The target was dynein regulation protein LC7, from Actinomycetes.

Target sequence: MREAVLAELRKLRGEVVGVTDAAVASVDGMLVAADTDEVRPDVLAALAAAALGLGRSTGEEVGMGELREVVTRCQRGHIVVYAVRKKGLLVVLGDEGLDLGNLHLQSRPAVDRLGEILENG

Starting minibinder sequence: MRDDELSERFREALEEFRDLVKRMIRNGGSEEDFERLKNRFIDRLPNVSHLSRDTLRAILDHMRDVLLDMNR

Structure prediction before any mutation:
């Protein structure tokens, strides 16, 4: 399972210009696998899980249905957390050049494949 | 301390917290019991993470919320 997740992360990083780091975690904040440089992946996973949880609560409060992703736009880049089924998440870090539209397009099949990997593991 | 050692210690602490919360949920622990447990880990975690106390509180609160939802 961990190697299959890591292969998906490497594939996503290679396919999408501007992606610098990626990780998969369970929604409780525990890291599953990471393809990262100079980022502490266990800390990233815990932060991503908390962000996803707040996004879910906000969406439920306002009646907007199930959360798809949380996007954090920073001065030097982007942080995107995708829900992966009910129990997982994918967090992607990108630089200023990241095209969010292209990321969302390419991440959709990655999220689907990650969901299958996590459910079968 | 090296970054991989810090990351491992953070993971170990978070994993320990998770296991204790799971046990507390099974045994019917109170909100006050959870607050005491959370505060113990908030005192411990800044040394291995450099995160603020408020951020650590958010991480630990979220983990408990997930574990409560899984137990329904």
């Amino acid at each position: 399972m961990r190697e299959a997740v890591l292969a998906e992360l490497r594939k996503l990083r290679g396919e999408v210009v501007g992606v610098t780091d990626a990780a998969v975690a369970s929604v409780d904040g525990m890291l599953v696998a990471a393809d990262t440089d100079e980022v502490r992946p266990d800390v990233l996973a815990a932060l991503a899980a908390a962000a996803l949880g707040l996004g879910r609560s906000t969406g439920e409060e306002v009646g907007m249905g199930e959360l798809r992703e949380v996007v954090t736009r920073c001065q030097r880049g982007h942080i995107v957390v995708y829900a992966v089924r009910k129990k997982g998440l994918l967090v992607v870090l990108g630089d200023e050049g990241l095209d969010l539209g292209n990321l969302h397009l390419q991440s959709r099949p990655a999220v689907d494949r990650l969901g299958e990997i996590l459910e079968n593991g | 301390m090296r970054d991989d050692e810090l990351s491992e210690r953070f993971r170990e602490a978070l994993e320990e917290f998770r296991d204790l919360v799971k046990r507390m949920i099974r045994n019917g622990g109170s909100e006050e019991d959870f607050e005491r447990l959370k505060n113990r880990f908030i005192d411990r975690l800044p040394n291995v993470s450099h995160l603020s106390r408020d951020t650590l509180r958010a991480i630990l609160d979220h983990m408990r919320d997930v574990l409560l939802d899984m137990n329904r």

Every structure and binding outcome described here was computed, and none was measured.

The first variant was E15->Y/V48->P. Binder E15 had rested against target M30, while V48 only grazed target R40. In summary, the pair was a predicted setback relative to the starting design, which remained the reference. Y15 still met M30, and P48 packed against R40 and formed a backbone hydrogen bond with it. However, binder S7 lost its hydrogen bond to target D42, S49 its backbone bond to R40, and M63 its contact with M30. These losses may have outweighed the gains.

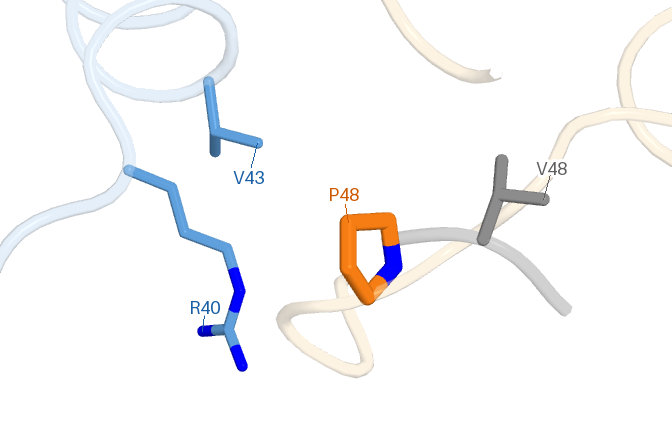
V48->P near target R40 and V43, with the old side chain gray, the new one orange and target residues blue. Dashes in these pictures mark polar contacts in a single prediction; the discussion ignores those that don't recur across predictions.

L14->I/V48->L changed a leucine that lay against target M30, along with the valine at the edge of target R40. Its probable effect on binding was an impairment. I14 hardly reached M30, binder M63 lost contact with that methionine, and L48 gained nothing. Isoleucine branches closer to the backbone than leucine, which may have loosened the hydrophobic packing around M30.

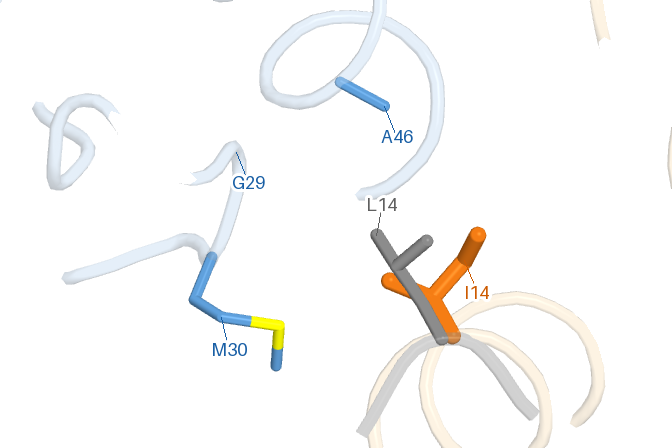
L14->I with target G29, M30 and A46.

F10->Y/R11->K altered the binder's first helix, where F10 covered target D42, V43 and A46 and R11 leaned on D42. The variant was predicted to bind far less strongly than the reference. No reliable complex emerged, so there were no new contacts to inspect. Tyrosine's hydroxyl may have been costly to bury on a largely nonpolar patch, though the lysine could also have contributed.

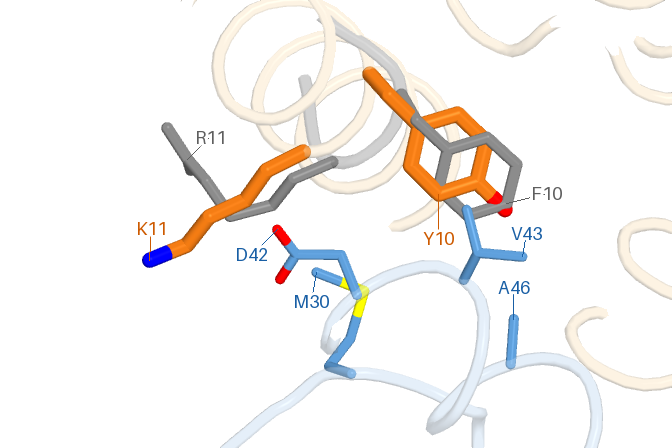
F10->Y/R11->K with target M30, D42, V43 and A46.

F10->P/L51->F replaced the same phenylalanine and a loop leucine that touched target V43. The computed result was a large setback, and the binder could not be placed with confidence. Proline removes both the aromatic ring and a backbone NH that a helix normally needs, a plausible cause, although the bulkier F51 was not tested alone.

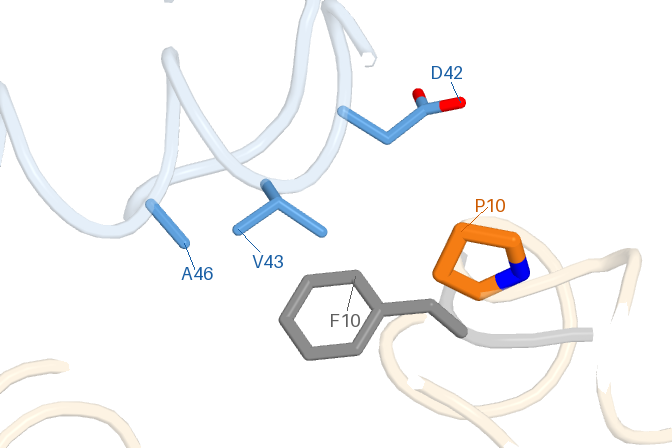
F10->P with target D42, V43 and A46.

In R18->K/H62->N, the original R18 had formed a salt bridge with target D28 and touched M30. H62 had hydrogen-bonded to the backbone of target V27 and A49 and packed against A49 and A50. The pair was a probable improvement and became the reference. K18 kept the salt bridge and packed against D28, while N62 kept the backbone bonds and the A50 contact. A compact amide may have made those bonds with less crowding than a ring, but neither substitution could be credited separately.

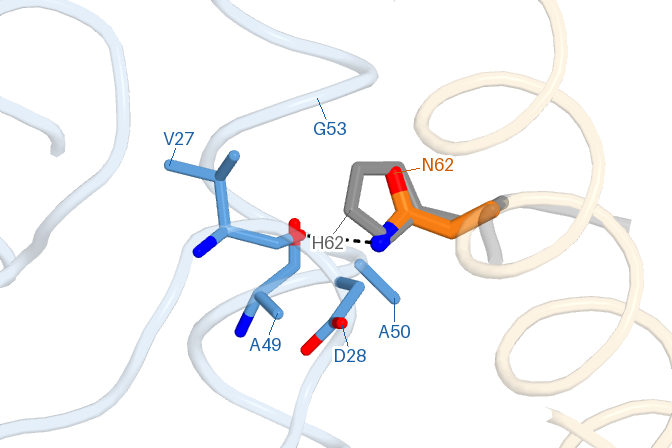
H62->N with target V27, D28, A49, A50 and G53.

A58->I/N62->D/L67->I came next. Binder A58 had brushed target A50, N62 bonded to the target backbone, and L67 had no consistent partner. Modelled binding was much weaker than for the reference, with no dependable pose. Aspartate is about the size of asparagine, but its charged side chain cannot donate hydrogen bonds to backbone carbonyls. That may have mattered, as may the added bulk at position 58.

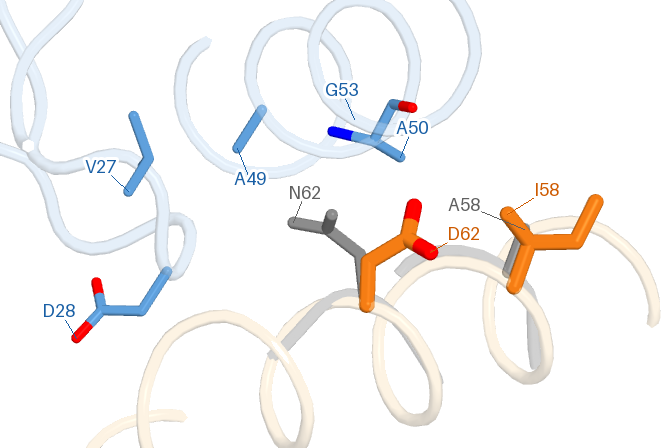
A58->I/N62->D overlaid on the earlier design's pose, with target V27, D28, A49, A50 and G53.

F41->H/M63->S paired a binder residue that had no lasting target contact with a methionine that lay across target D28 and M30. The prediction amounted to a major setback. S63 hydrogen-bonded to the D28 backbone but no longer reached M30. Binder S7, R11 and L14 gained packing, while S49 lost its bond to target R40. These additions apparently did not replace methionine's long nonpolar chain, and H41 may also have disturbed the binder's own fold.

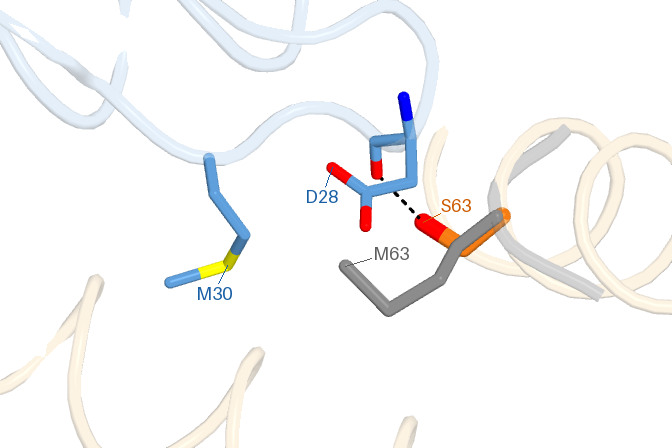
M63->S with target D28 and M30.

N62->L/M63->F changed both the asparagine bonded to target V27 and A49 and the neighboring methionine on target D28 and M30. A severe impairment of binding was predicted, and no credible pose was found. Leucine's side chain cannot form hydrogen bonds, and a rigid phenyl ring may have fitted poorly where flexible methionine had lain.

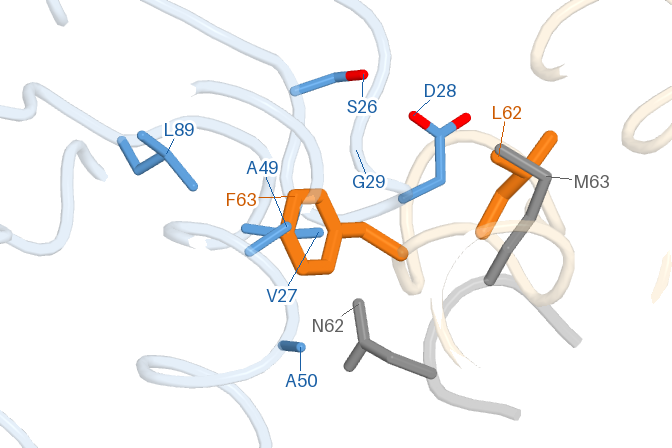
N62->L/M63->F overlaid on the earlier design's pose, with target S26, V27, D28, G29, A49, A50 and L89.

D3->T/I59->V involved an aspartate resting on target R40 and an isoleucine against target A46 and L47. The variant was expected to bind about as strongly as the reference, and was not carried forward. T3 still touched R40, while the shorter V59 kept A46 but lost L47. The L47 contact therefore seemed dispensable, at least alongside T3.

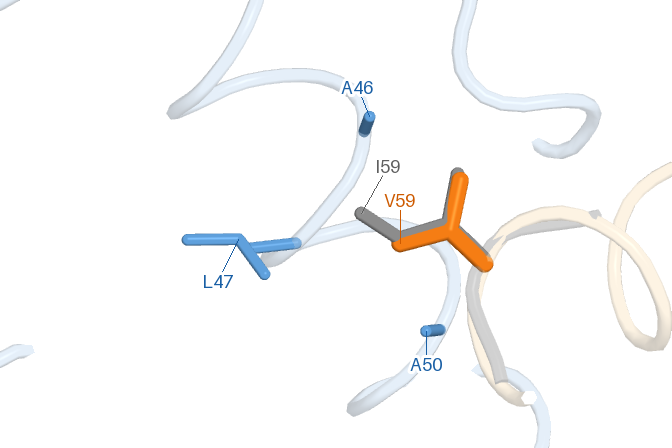
I59->V with target A46, L47 and A50.

S7->Y/K18->Y replaced a serine hydrogen-bonded to the side chain and backbone of target D42, and the lysine paired with target D28. Overall this was a large predicted setback, leaving the binder's position unresolved. Tyrosine was probably too long to reproduce serine's close bonds, and at position 18 it offered no positive charge. Either change could have been responsible.

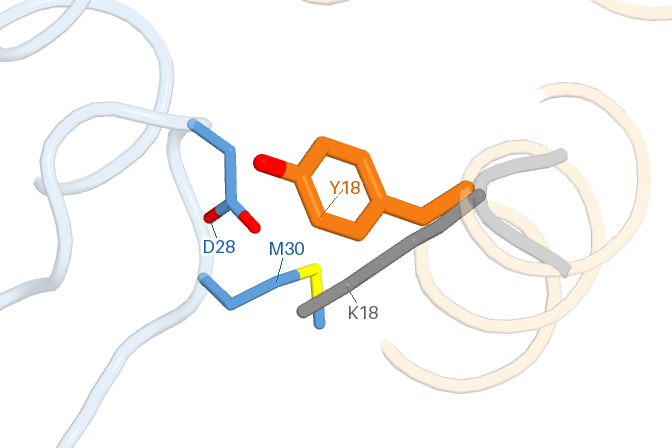
K18->Y overlaid on the earlier design's pose, with target D28 and M30.

F10->Y/N62->K revisited the ring over target D42, V43 and A46 and the amide bonded to target V27 and A49. The likely effect on binding was a heavy impairment, with no trustworthy complex. Both variants containing Y10 had behaved this way, which cast suspicion on its hydroxyl. Lysine may also have been too long to bond to the nearby target backbone.

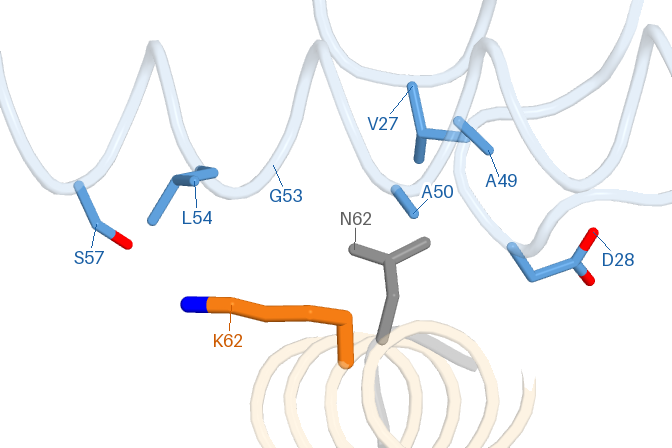
N62->K overlaid on the earlier design's pose, with target V27, D28, A49, A50, G53, L54 and S57.

H50->R/L51->F altered the binder loop, where H50 skimmed target R40 and L51 contacted target V43. Predicted binding fell far below that of the reference. F51 kept V43 and also reached target L47, but R50 placed its positive charge against R40, and binder S49 lost its backbone bond to that arginine. Repulsion between like charges was a plausible cause, although F51 could not be cleared.

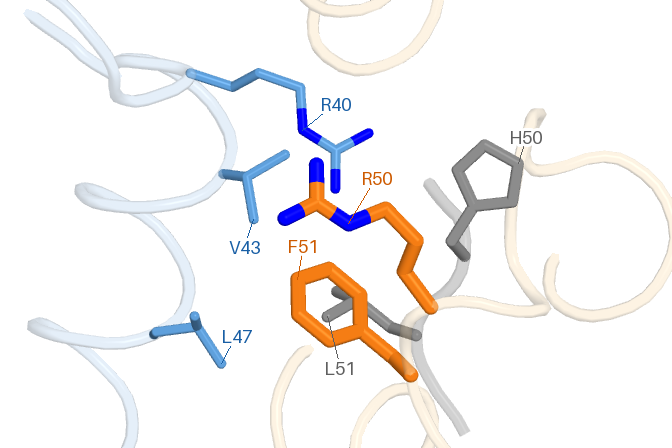
H50->R/L51->F with target R40, V43 and L47.

F10->I/N62->R again changed the binder residues facing target D42, V43 and A46 and the backbone of target V27 and A49. The computed outcome was a substantial setback, without a convincing pose. Isoleucine probably covered less of the helix surface than phenylalanine. Arginine can donate hydrogen bonds, but may have overshot a site that accommodated histidine and asparagine.

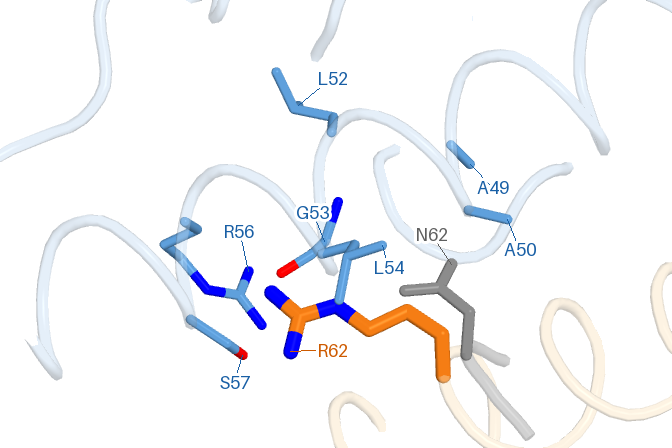
N62->R overlaid on the earlier design's pose, with target A49, A50, L52, G53, L54, R56 and S57.

L56->V/V66->A shortened two residues in the binder's third helix. L56 had made no persistent target contact, and V66 had sat against target V27 and D28. This was a probable improvement in binding, and the variant took over as the reference. A66 kept the same partners and V56 stayed clear of the target, so the contacts did not explain the gain. Alanine favors a helix more than valine does and may have allowed a closer approach.

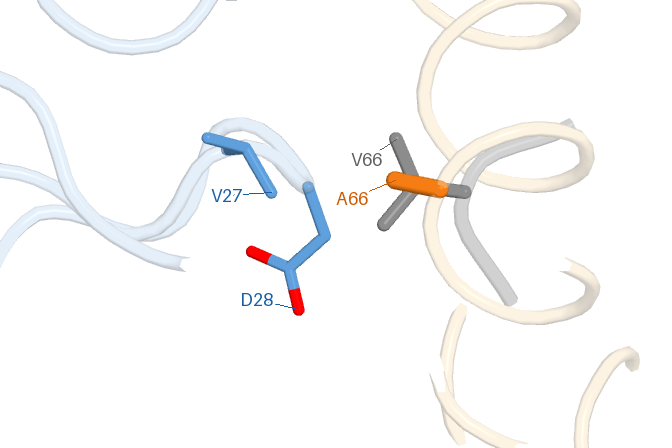
V66->A with target V27 and D28.

In D3->K/E15->L/N62->H, the outgoing D3 had only grazed target R40, E15 had touched target M30, and N62 had bonded to target V27 and A49. The variant was modelled as binding less strongly than the reference. K3 packed against R40 and formed a salt bridge and a hydrogen bond with target E38. L15 retained M30, H62 regained its original contacts, and binder M70 moved from target K87 to D28. These largely favorable contacts did not account for the decline, though the loss of N62 may have contributed.

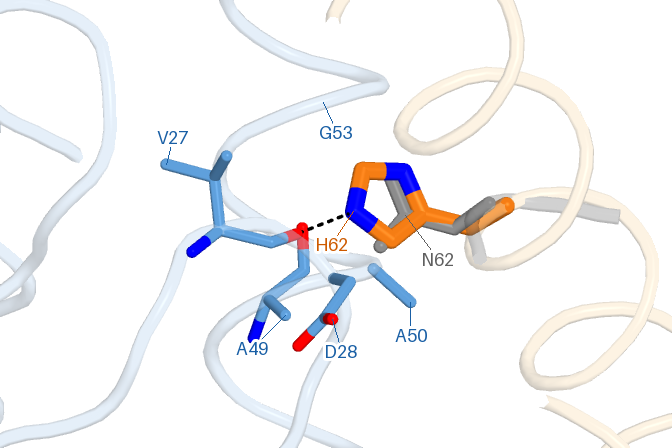
N62->H with target V27, D28, A49, A50 and G53.

L6->I/K18->R/A58->S changed a leucine with no regular target partner, the lysine salt-bridged to target D28, and an alanine just touching target A50. Taken together, the change was predicted to be neutral, and the reference stood. R18 packed on target M30 without the salt bridge, I6 reached target R40, binder L67 met D28, and S58 remained marginal. The added packing may have offset the lost charge pair.

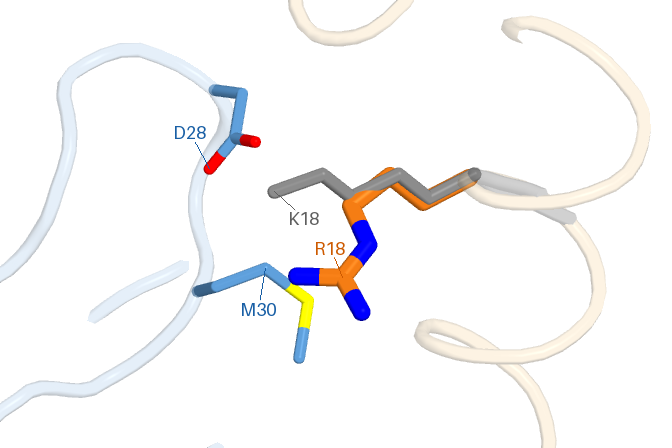
K18->R with target D28 and M30.

L6->M/K18->A/A66->L replaced that same leucine, the lysine at target D28, and the alanine against target V27 and D28. Binding was predicted to be greatly impaired, and no stable placement was obtained. A18 offered neither the charge nor the reach of lysine or arginine. L66 may also have crowded the target loop, consistent with the earlier gain when this position shrank.

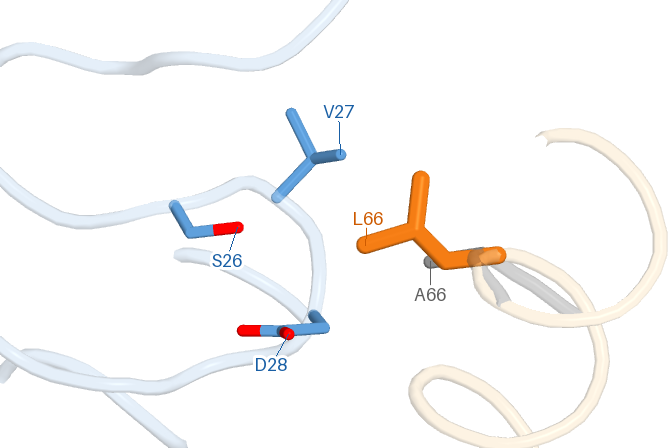
A66->L overlaid on the earlier design's pose, with target S26, V27 and D28.

D3->K/L6->E/S49->T lay around target R40, which D3 grazed, L6 did not steadily touch, and S49 held through a backbone hydrogen bond. The variant was expected to bind more strongly than the reference and replaced it. E6 formed a salt bridge with R40, while K3 packed on R40 and hydrogen-bonded to the backbone of target E38. T49 preserved the backbone bond, binder S7 gained contact with R40, and M70 left target K87. Better charge matching was the likely benefit. K3 had also appeared in a variant predicted to be weaker, so it did not guarantee a gain.

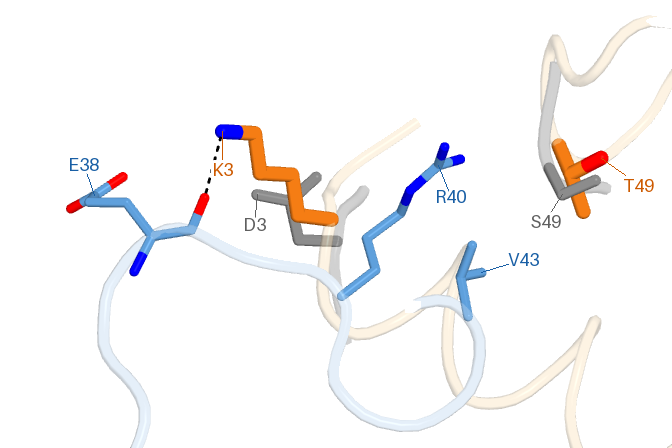
D3->K/S49->T with target E38, R40 and V43.

N62->H/M63->A replaced the asparagine, now bonded to the target V27 backbone and touching A50, and the methionine spanning target D28 and M30. The summary was a large predicted setback. H62 bonded to both V27 and A49, and binder K3, K18 and M70 gained contacts. However, A63 lost M30 and scarcely reached D28, and binder A66 lost V27. Since H62 had supported a well-defined complex before, the missing methionine was the likelier cause, as with S63.

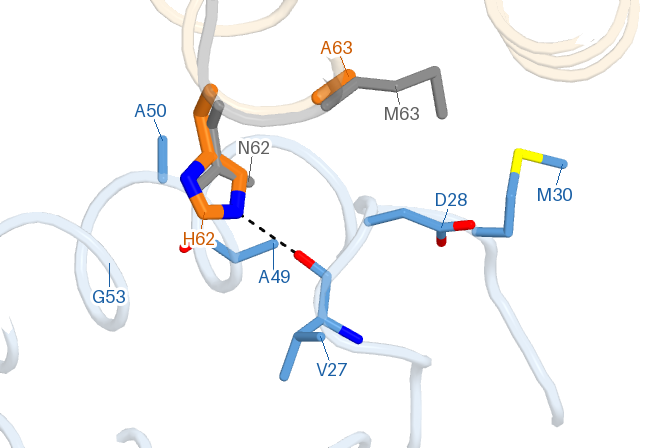
N62->H/M63->A with target V27, D28, M30, A49, A50 and G53.

The best design overall combined R18->K/H62->N, L56->V/V66->A and D3->K/L6->E/S49->T. It was predicted to bind far better than the starting design, with a confidently modelled interface.

Final sequence: MRKDEESERFREALEEFKDLVKRMIRNGGSEEDFERLKNRFIDRLPNVTHLSRDTVRAILDNMRDALLDMNR

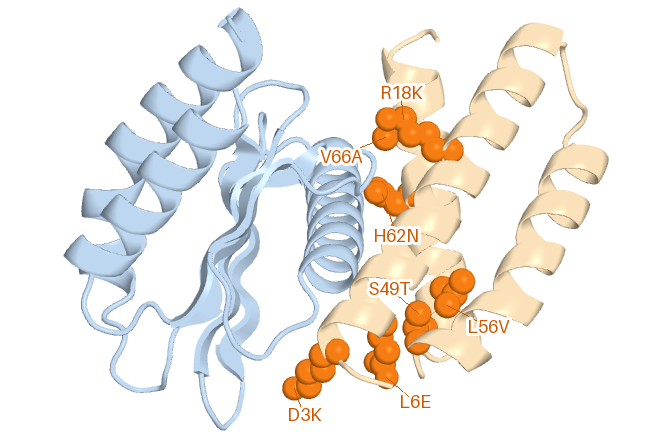
The whole final complex, with the target pale blue, the binder pale orange and side chains that differ from the start shown as orange spheres.

The predictions favored a nonpolar center, with binder F10 over target D42, V43 and A46, L14 and M63 against target M30, L51 on V43, and isoleucine or valine at position 59 on A46. Along the target's V27 and D28 loop and the adjoining A49 and A50, they favored a compact, neutral hydrogen-bond donor at binder position 62, preferably asparagine, a small residue at 66, and a long basic side chain at 18. At the other end, they favored a small hydroxyl at binder position 7 for target D42, glutamate at 6 for R40, lysine at 3 near E38, and an intact backbone bond from position 49 to R40.

The predictions disfavored replacing F10 or M63, putting charged or purely hydrophobic residues at 62, adding bulk at 7, 51 or 66, and placing arginine at 50 beside target R40. Because substitutions were always tested in combination, these preferences remained inferences, best supported where several variants agreed.